# Antibody contacts with a LytTR family protein

The target is a LytTR family DNA-binding domain-containing protein from Chromatiaceae, possibly a single domain of it.

Target sequence: MDVVYLRADQKYVSVCHPDGLLLIDGSLRTFERDFPDLLLRIHRNTLVARSRLLGLERRPDGSTCALLLDCNDTPVVSRRHLAEVRRWLREMRRSNDAE

Starting Fv, with heavy chain (HC) and light chain (LC) each numbered sequentially: VH: QVQLKESGPGLVAPSQSLSITCTVSGFSLKNYAVHWVRQPPGKGLEWLGVIAWSGVTSYNSALMSRVSISKDNSKSQVFLKMKSLQTDDTAMYYCARDNYSDDEPSYYFGYWGQGTSVTVSS VL: QAVVTQESALTTSPGETVTLTCRSSTGAVTTSHSVNWVQEKPDHLFTGLIGGTSSRRPGVPARFSGSLIGDKAALTITGAQTEDEAIYFCALRFNKNSVFGGGTKLTVL

The predicted pose of the binder on its target:
């Protein structure tokens, strides 16, 4: 499955895929629980594919956005989730360097 | 410290395939994305594609049927392959690293190799 | 297909402030385009200057700044120096691609 990001939209989840957008039944909590190694929560309404996260970009207004491979959108990383996103990036690099 | 160096065949006949290797040092390919960019003689730059730290790729939409990017993390090498070359594929070919960091802004084209010349001649 | 347009050439003098611009055929340039500025010196010596619209790469002189001005991205050189004579490219991210402008040849006389 070639997911770029998931976004909560009322009672549906929008699934962003390199080839388009798909609406499905479900919740972000379920996807996060079932795919913890593949998906990273960046906002209460947004999960991103870990493998497609190129980096973070700070904007002049102080917000931080996720840069995603093969994606036109740059979803906002909420202030609440920013510390966890940064921690994951650090730990992933430390793990990669150890090999 | 950070270095990228391209190595390719120099001369390629029309309709043949191109293989170029980007050898990197001073960083791990497991942590950074690498882009391929070319510059035809006397013209501007054309982005060819990118391979992320994860190995996931994305390509220039106009070229994606002919372009393939792969890497070998253990050898610190990134590979560009193009098929069905024509004379207008003659260019300098570059690899470039972005700057992925949770403490710094992302740079798509921060560090560049010196490039390798490829001539497609009938 | 998106076209990114830059001035083909600009001339300035040492100590002067010069601004290079980068325009998109698709509309206004925004922060979502993740604007990059790249400098090319002889012989094919490419160096990134600015990423994320306004963020200088470490080691790039403070006289280089990136911004959005109106509908365009801009690279401003405050107090140009003779070594700033180069070709400057912008790159915009949109529609899953990175698209380069044609480059601006800056002459410092």
């Amino acid at each position: 499955m070639d997911v770029v990001y998931l976004r909560a939209d009322q009672k549906y989840v929008s699934v962003c895929h390199p080839d388009g957008l798909l609406l499905i039944d479900g919740s972000l909590r379920t996807f996060e629980r079932d795919f913890p190694d593949l998906l990273l929560r960046i906002h209460r309404n947004t999960l991103v594919a870990r493998s497609r996260l190129l980096g973070l970009e700070r904007r002049p207004d102080g917000s931080t956005c996720a840069l995603l491979l093969d994606c036109n959108d740059t979803p906002v990383v909420s202030r609440r989730h920013l510390a966890e996103v940064r921690r994951w990036l650090r730990e992933m690099r430390r793990s990669n360097d150890a090999e | 410290q950070v270095q990228l160096k391209e190595s390719g065949p120099g001369l390629v006949a029309p309709s043949q395939s191109l293989s170029i290797t980007c050898t990197v040092s001073g960083f791990s390919l497991k942590n950074y994305a690498v882009h391929w960019v070319r510059q035809p003689p006397g013209k501007g730059l054309e982005w060819l594609g990118v391979i992320a730290w994860s190995g996931v790729t994305s390509y220039n939409s106009a070229l994606m049927s002919r372009v393939s990017i792969s890497k070998d993390n253990s050898k610190s090498q990134v590979f560009l392959k193009m098929k069905s070359l024509q004379t207008d594929d003659t260019a300098m070919y570059y690899c470039a690293r972005d700057n992925y960091s949770d403490d710094e802004p992302s740079y798509y084209f921060g560090y560049w190799g010196q490039g390798t010349s490829v001539t497609v001649s009938s | 297909q998106a076209v990114v347009t830059q001035e083909s050439a600009l001339t300035t003098s040492p100590g002067e402030t010069v601004t290079l611009t980068c325009r998109s055929s698709t509309g206004a340039v925004t922060t979502s385009h993740s604007v990059n500025w790249v400098q090319e010196k002889p012989d094919h010596l490419f160096t990134g200057l600015i990423g994320g619209t306004s963020s200088r790469r470490p080691g790039v002189p403070a006289r280089f700044s990136g911004s959005l001005i109106g509908d365009k991205a801009a690279l401003t050189i405050t107090g140009a120096q003779t070594e700033d004579e180069a070709i400057y490219f912008c790159a915009l991210r949109f529609n899953k691609n990175s698209v380069f402008g044609g480059g601006t040849k800056l002459t410092v006389l």

All structures and binding outcomes described here come from computation, and none has been measured.

## CDR-H2 and the surrounding loops

HC S58R + E104F is expected to be a much weaker binder than the starting design, which serves as the first template. HC Ser58 lies against target Leu69 and hydrogen-bonds to target Asp70, while HC Glu104 only grazes target Leu56. Arginine could in principle pair with the aspartate, but the variant cannot be placed reliably. Either larger side chain may be responsible.

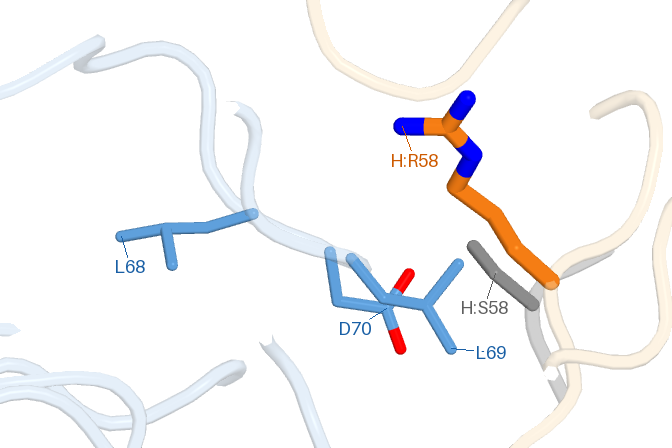
HC S58R beside target Leu68, Leu69 and Asp70, with the old side chain gray, the new one orange and the target's residues blue. Throughout, dashed lines are the polar contacts of just the one model drawn; a bond that most other predictions lack is treated as absent in the text.

Predicted binding is also far weaker for HC W53F + S54N + Y100W. In the template, HC Trp53 rests against target Arg50, Ser51, Trp88 and Met92 and hydrogen-bonds to the backbone of target Leu53. HC Ser54 bonds to the backbone of target Ser51, and HC Tyr100 contacts target Gly55 and Leu89. Phenylalanine lacks tryptophan's hydrogen-bond donor, a plausible cost, but without a dependable structure the three edits cannot be separated.

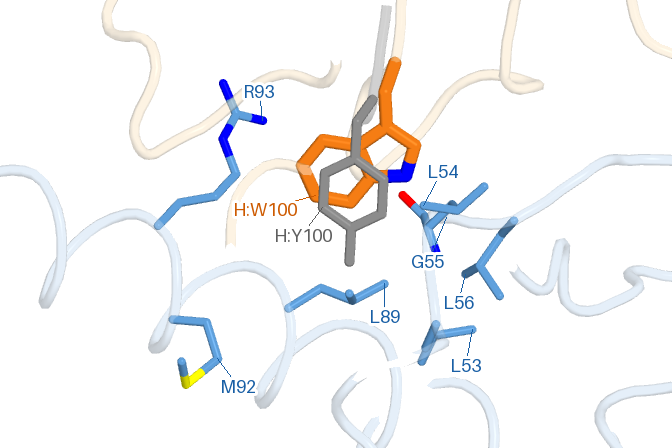
HC Y100W among target residues Leu53 to Leu56, Leu89, Met92 and Arg93.

HC S54M + LC S32T + LC G52S is much less likely to bind, by the model. Methionine removes the hydroxyl that HC Ser54 presents to target Ser51. LC Ser32 and Gly52 have only marginal contact with target Arg59 and Glu57, respectively, though that need not mean there is room to grow. No clear binding mode emerges, and the template stays.

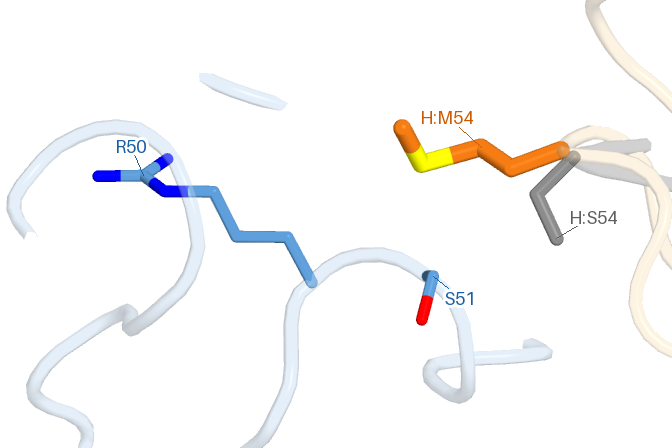
HC S54M next to target Arg50 and Ser51.

## CDR-H3 and the light-chain edge

HC Y100Q + HC D102L + LC N95S leaves predicted binding about the same. HC Gln100 gives up target Leu89 but hydrogen-bonds to the backbone of target Leu54. HC Leu102 exchanges the aspartate's salt bridge with target Arg90 and backbone bond to Arg86 for packing against target Leu89 and Arg90. LC Ser95 shifts a backbone bond from target Asn72 to Cys71, while LC Lys96 leaves target Asp70 and pairs with Asp19. Gains and losses seem to cancel, and the edits are not kept.

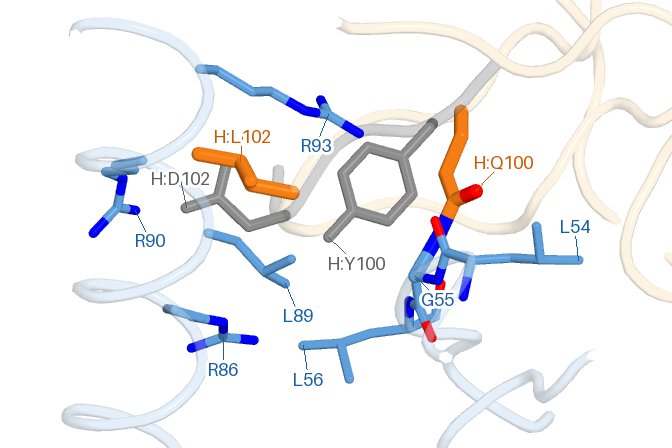
HC Y100Q + D102L with target Leu54 to Leu56, Arg86, Leu89, Arg90 and Arg93.

LC T31R alone is expected to hurt badly. LC Thr31, in CDR-L1, fits against target Arg59 and Pro60, whereas the arginine variant yields no trustworthy complex. A long, positive side chain beside a target arginine probably brings crowding, repulsion or both.

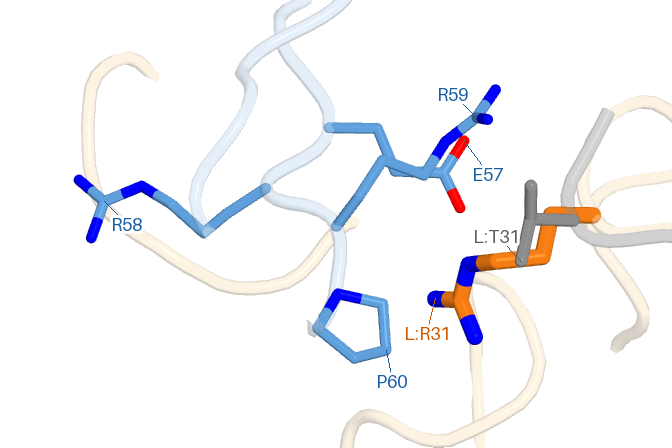
LC T31R facing target Glu57, Arg58, Arg59 and Pro60.

HC Y100F is a better predicted binder and becomes the template. The ring keeps its contacts with target Gly55 and Leu89 and adds Leu54 and Met92. Only a hydroxyl has been removed, which suggests that this largely nonpolar patch suits a plain ring better than a phenol.

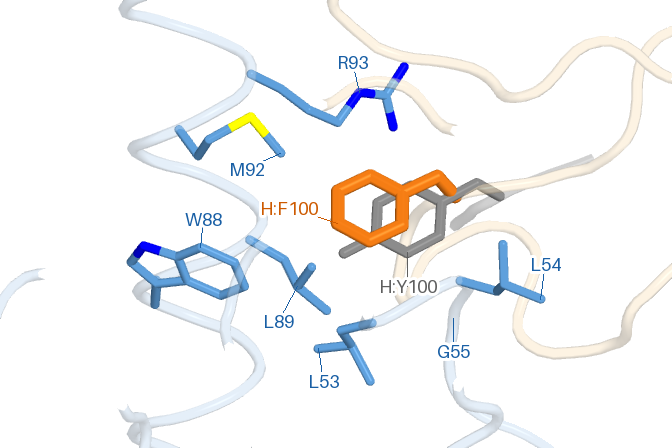
HC Y100F amid target Leu53 to Gly55, Trp88, Leu89, Met92 and Arg93.

With HC Y32W + Y107W, predicted binding is much weaker. HC Tyr32 brushes target Arg93, and HC Tyr107 sits against target Leu54 and Leu67. Larger rings might cover more surface, yet the variant finds no convincing placement. One or both may be too bulky for the target or the neighbouring antibody loops.

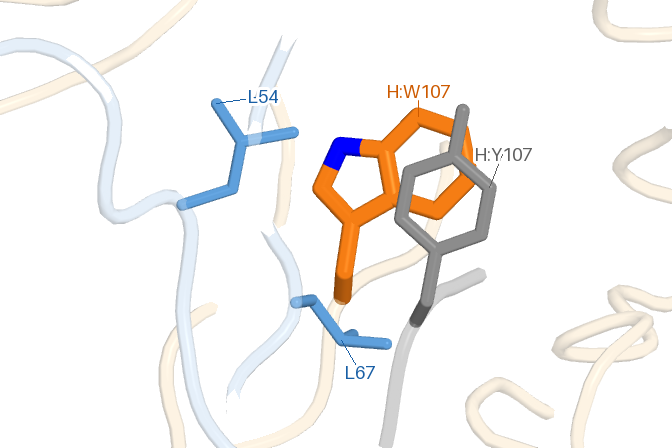
HC Y107W near target Leu54 and Leu67.

HC W53H + HC E104G + LC S98D is likewise a far poorer predicted binder, with its position on the target unresolved. Neither HC Glu104 nor LC Ser98 has a persistent contact in the template, so suspicion falls on HC Trp53: histidine offers much less surface to target Trp88 and Met92. Glycine could also loosen CDR-H3, however, and the cause is not isolated.

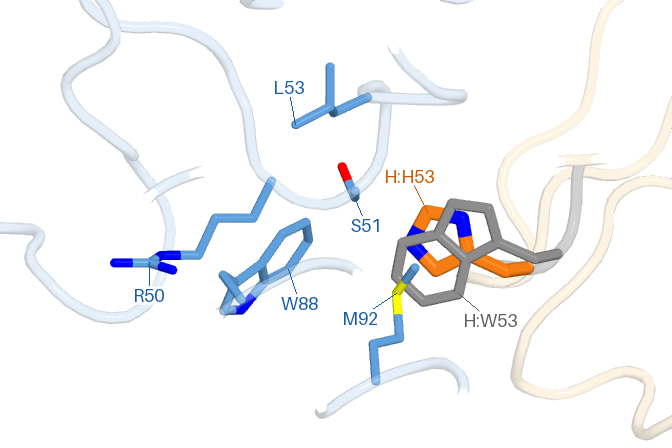
HC W53H with target Arg50, Ser51, Leu53, Trp88 and Met92.

## Along the CDR-H3 loop

HC S101D + D102E + P105L is expected to help, and all three edits enter the template. HC Asp101 loses the serine's faint contact with target Arg93. HC Glu102 only skims target Arg90, where the aspartate formed a salt bridge. HC Leu105 retains target Leu56 and reaches Arg58, but loses the proline's backbone bond with target Glu57. These contacts do not readily explain the gain. Replacing proline may let the loop settle differently, and added negative charge may suit the nearby target arginines.

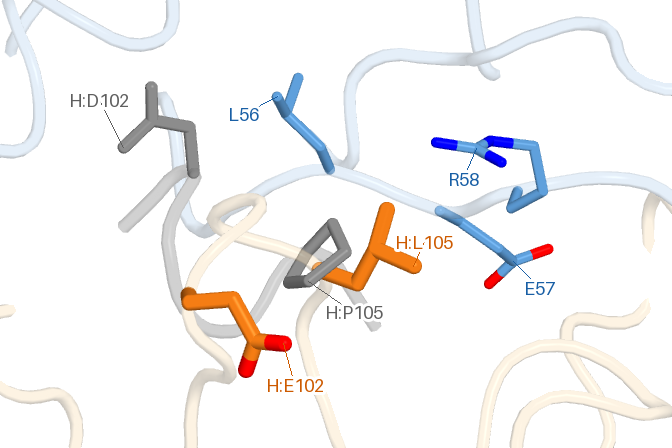
HC D102E + P105L near target Leu56, Glu57 and Arg58, with the old binder laid onto the new pose.

HC Y108P is expected to be a stronger binder and is carried forward. Neither tyrosine nor proline holds a lasting target contact here, so the benefit is presumably indirect. Proline restricts the backbone and may help hold CDR-H3 in a suitable shape.

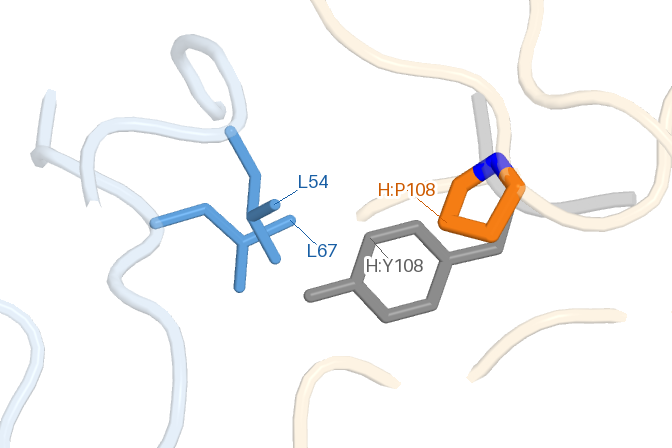
HC Y108P shown with target Leu54 and Leu67.

## CDR-L3 and the loops facing the target strands and helix

LC R93K makes little difference to predicted binding and is not adopted. LC Arg93 hydrogen-bonds to the backbones of target Leu68 and Cys71, while lysine keeps only the Cys71 bond. A long, positively charged donor appears sufficient, even without the link to Leu68.

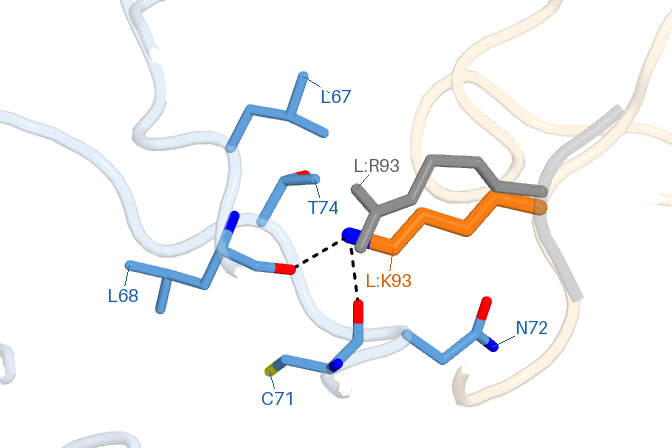
LC R93K beside target Leu67, Leu68, Cys71, Asn72 and Thr74.

HC F100Q + LC G52D is far less likely to bind, by the model. HC Phe100 by now contacts target Leu54 and Arg93, and glutamine retains only Arg93. LC Asp52, replacing a glycine that scarcely meets the target, gains a salt bridge with target Arg59 and a bond to the Arg58 backbone, but presses against negatively charged target Glu57. Repulsion is a plausible cause, since HC Gln100 was tolerated in an earlier combination, although losing the ring may contribute.

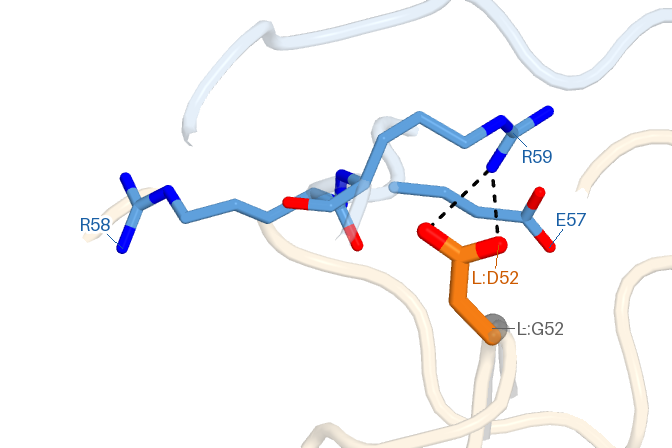
LC G52D facing target Glu57, Arg58 and Arg59.

Predicted binding is essentially unchanged by HC D103Y. Like the aspartate, HC Tyr103 lies against target Arg86, and it adds a backbone hydrogen bond to that residue. Elsewhere, LC Asn95 loses its packing with target Asn72. The position seems tolerant of quite different chemistry, and the template keeps aspartate.

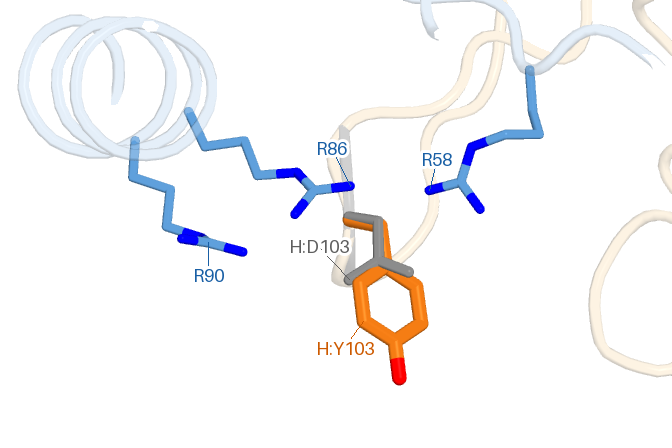
HC D103Y with target Arg58, Arg86 and Arg90.

HC N31Q + LC R93W is a poorer predicted binder. HC Gln31 still touches target Arg93 and Asp97, but trades the asparagine's hydrogen bond to Asp97 for one to the Arg93 backbone. LC Trp93 loses the bonds to target Leu68 and Cys71 and makes only glancing contact. This fits a need for a flexible donor there, though neither edit is tested alone.

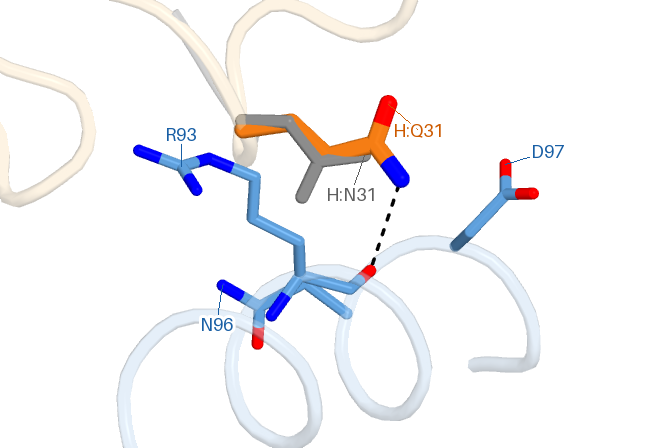
HC N31Q near target Arg93, Asn96 and Asp97.

HC V56L + S106V gives stronger predicted binding and replaces the template. HC Leu56 keeps target Arg52 and exchanges Leu69 for Ser51. HC Val106 preserves the serine's contact with target Gly55 and backbone bond with target Leu56, and adds target Leu67. HC Glu104 meanwhile shifts its packing from target Arg90 to Leu56, and LC Asn95 loses packing with target Asn72. Valine is nonpolar and favors extended backbones, so it plausibly suits this strand, but the credit belongs to the pair.

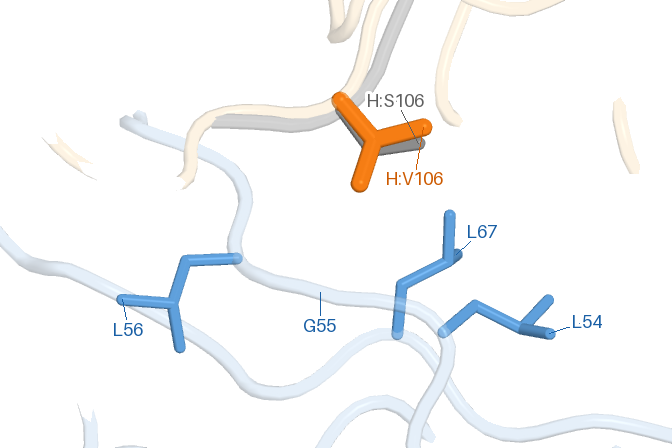
HC S106V against target Leu54, Gly55, Leu56 and Leu67.

## What the target wants from a binder

The best design carries HC V56L + Y100F + S101D + D102E + P105L + S106V + Y108P. It is expected to be a much stronger binder than the start, and its interface is modelled with confidence.

Final sequence: VH: QVQLKESGPGLVAPSQSLSITCTVSGFSLKNYAVHWVRQPPGKGLEWLGVIAWSGLTSYNSALMSRVSISKDNSKSQVFLKMKSLQTDDTAMYYCARDNFDEDELVYPFGYWGQGTSVTVSS VL: QAVVTQESALTTSPGETVTLTCRSSTGAVTTSHSVNWVQEKPDHLFTGLIGGTSSRRPGVPARFSGSLIGDKAALTITGAQTEDEAIYFCALRFNKNSVFGGGTKLTVL

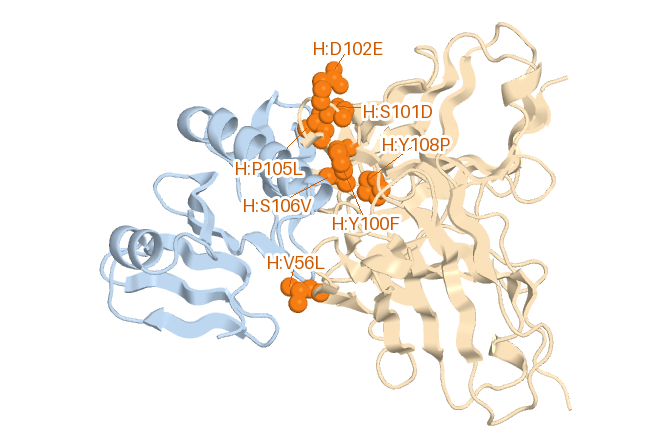
The whole final complex, with the target pale blue, the binder pale orange and side chains that differ from the start as orange spheres.

The predictions favor a CDR-H3 that bonds backbone to backbone with target Leu56, through HC Glu104 and Val106, and lays nonpolar side chains at HC 105 and 106 along the target strands. Its acidic stretch faces the target's basic helix, where HC Glu104 ends up forming salt bridges with Arg90 and Arg93. Phenylalanine at HC 100, finally resting against target Arg93, and proline at HC 108 are each favored individually.

Around this loop, the favored design retains HC Trp53 against target Trp88 and Met92, and small hydroxyl residues at HC 54 and 58 for target Ser51 and Asp70, with HC Leu56 between them. HC Lys30 and Asn31 provide polar contacts with target Asn96, Asp97 and Glu99. LC Thr31 and Ser34 engage target Arg59 and Glu57, while LC Asn95 and Lys96 hold target Asn72. Arginine or lysine at LC 93 serves the target backbone at Cys71.

The clearest thing to avoid is arginine at LC 31. On evidence from combined edits only, the predictions also disfavor smaller rings at HC 53, larger residues at HC 54 and 58, tryptophan at HC 32, HC 107 or LC 93, and an acid at LC 52 beside target Glu57.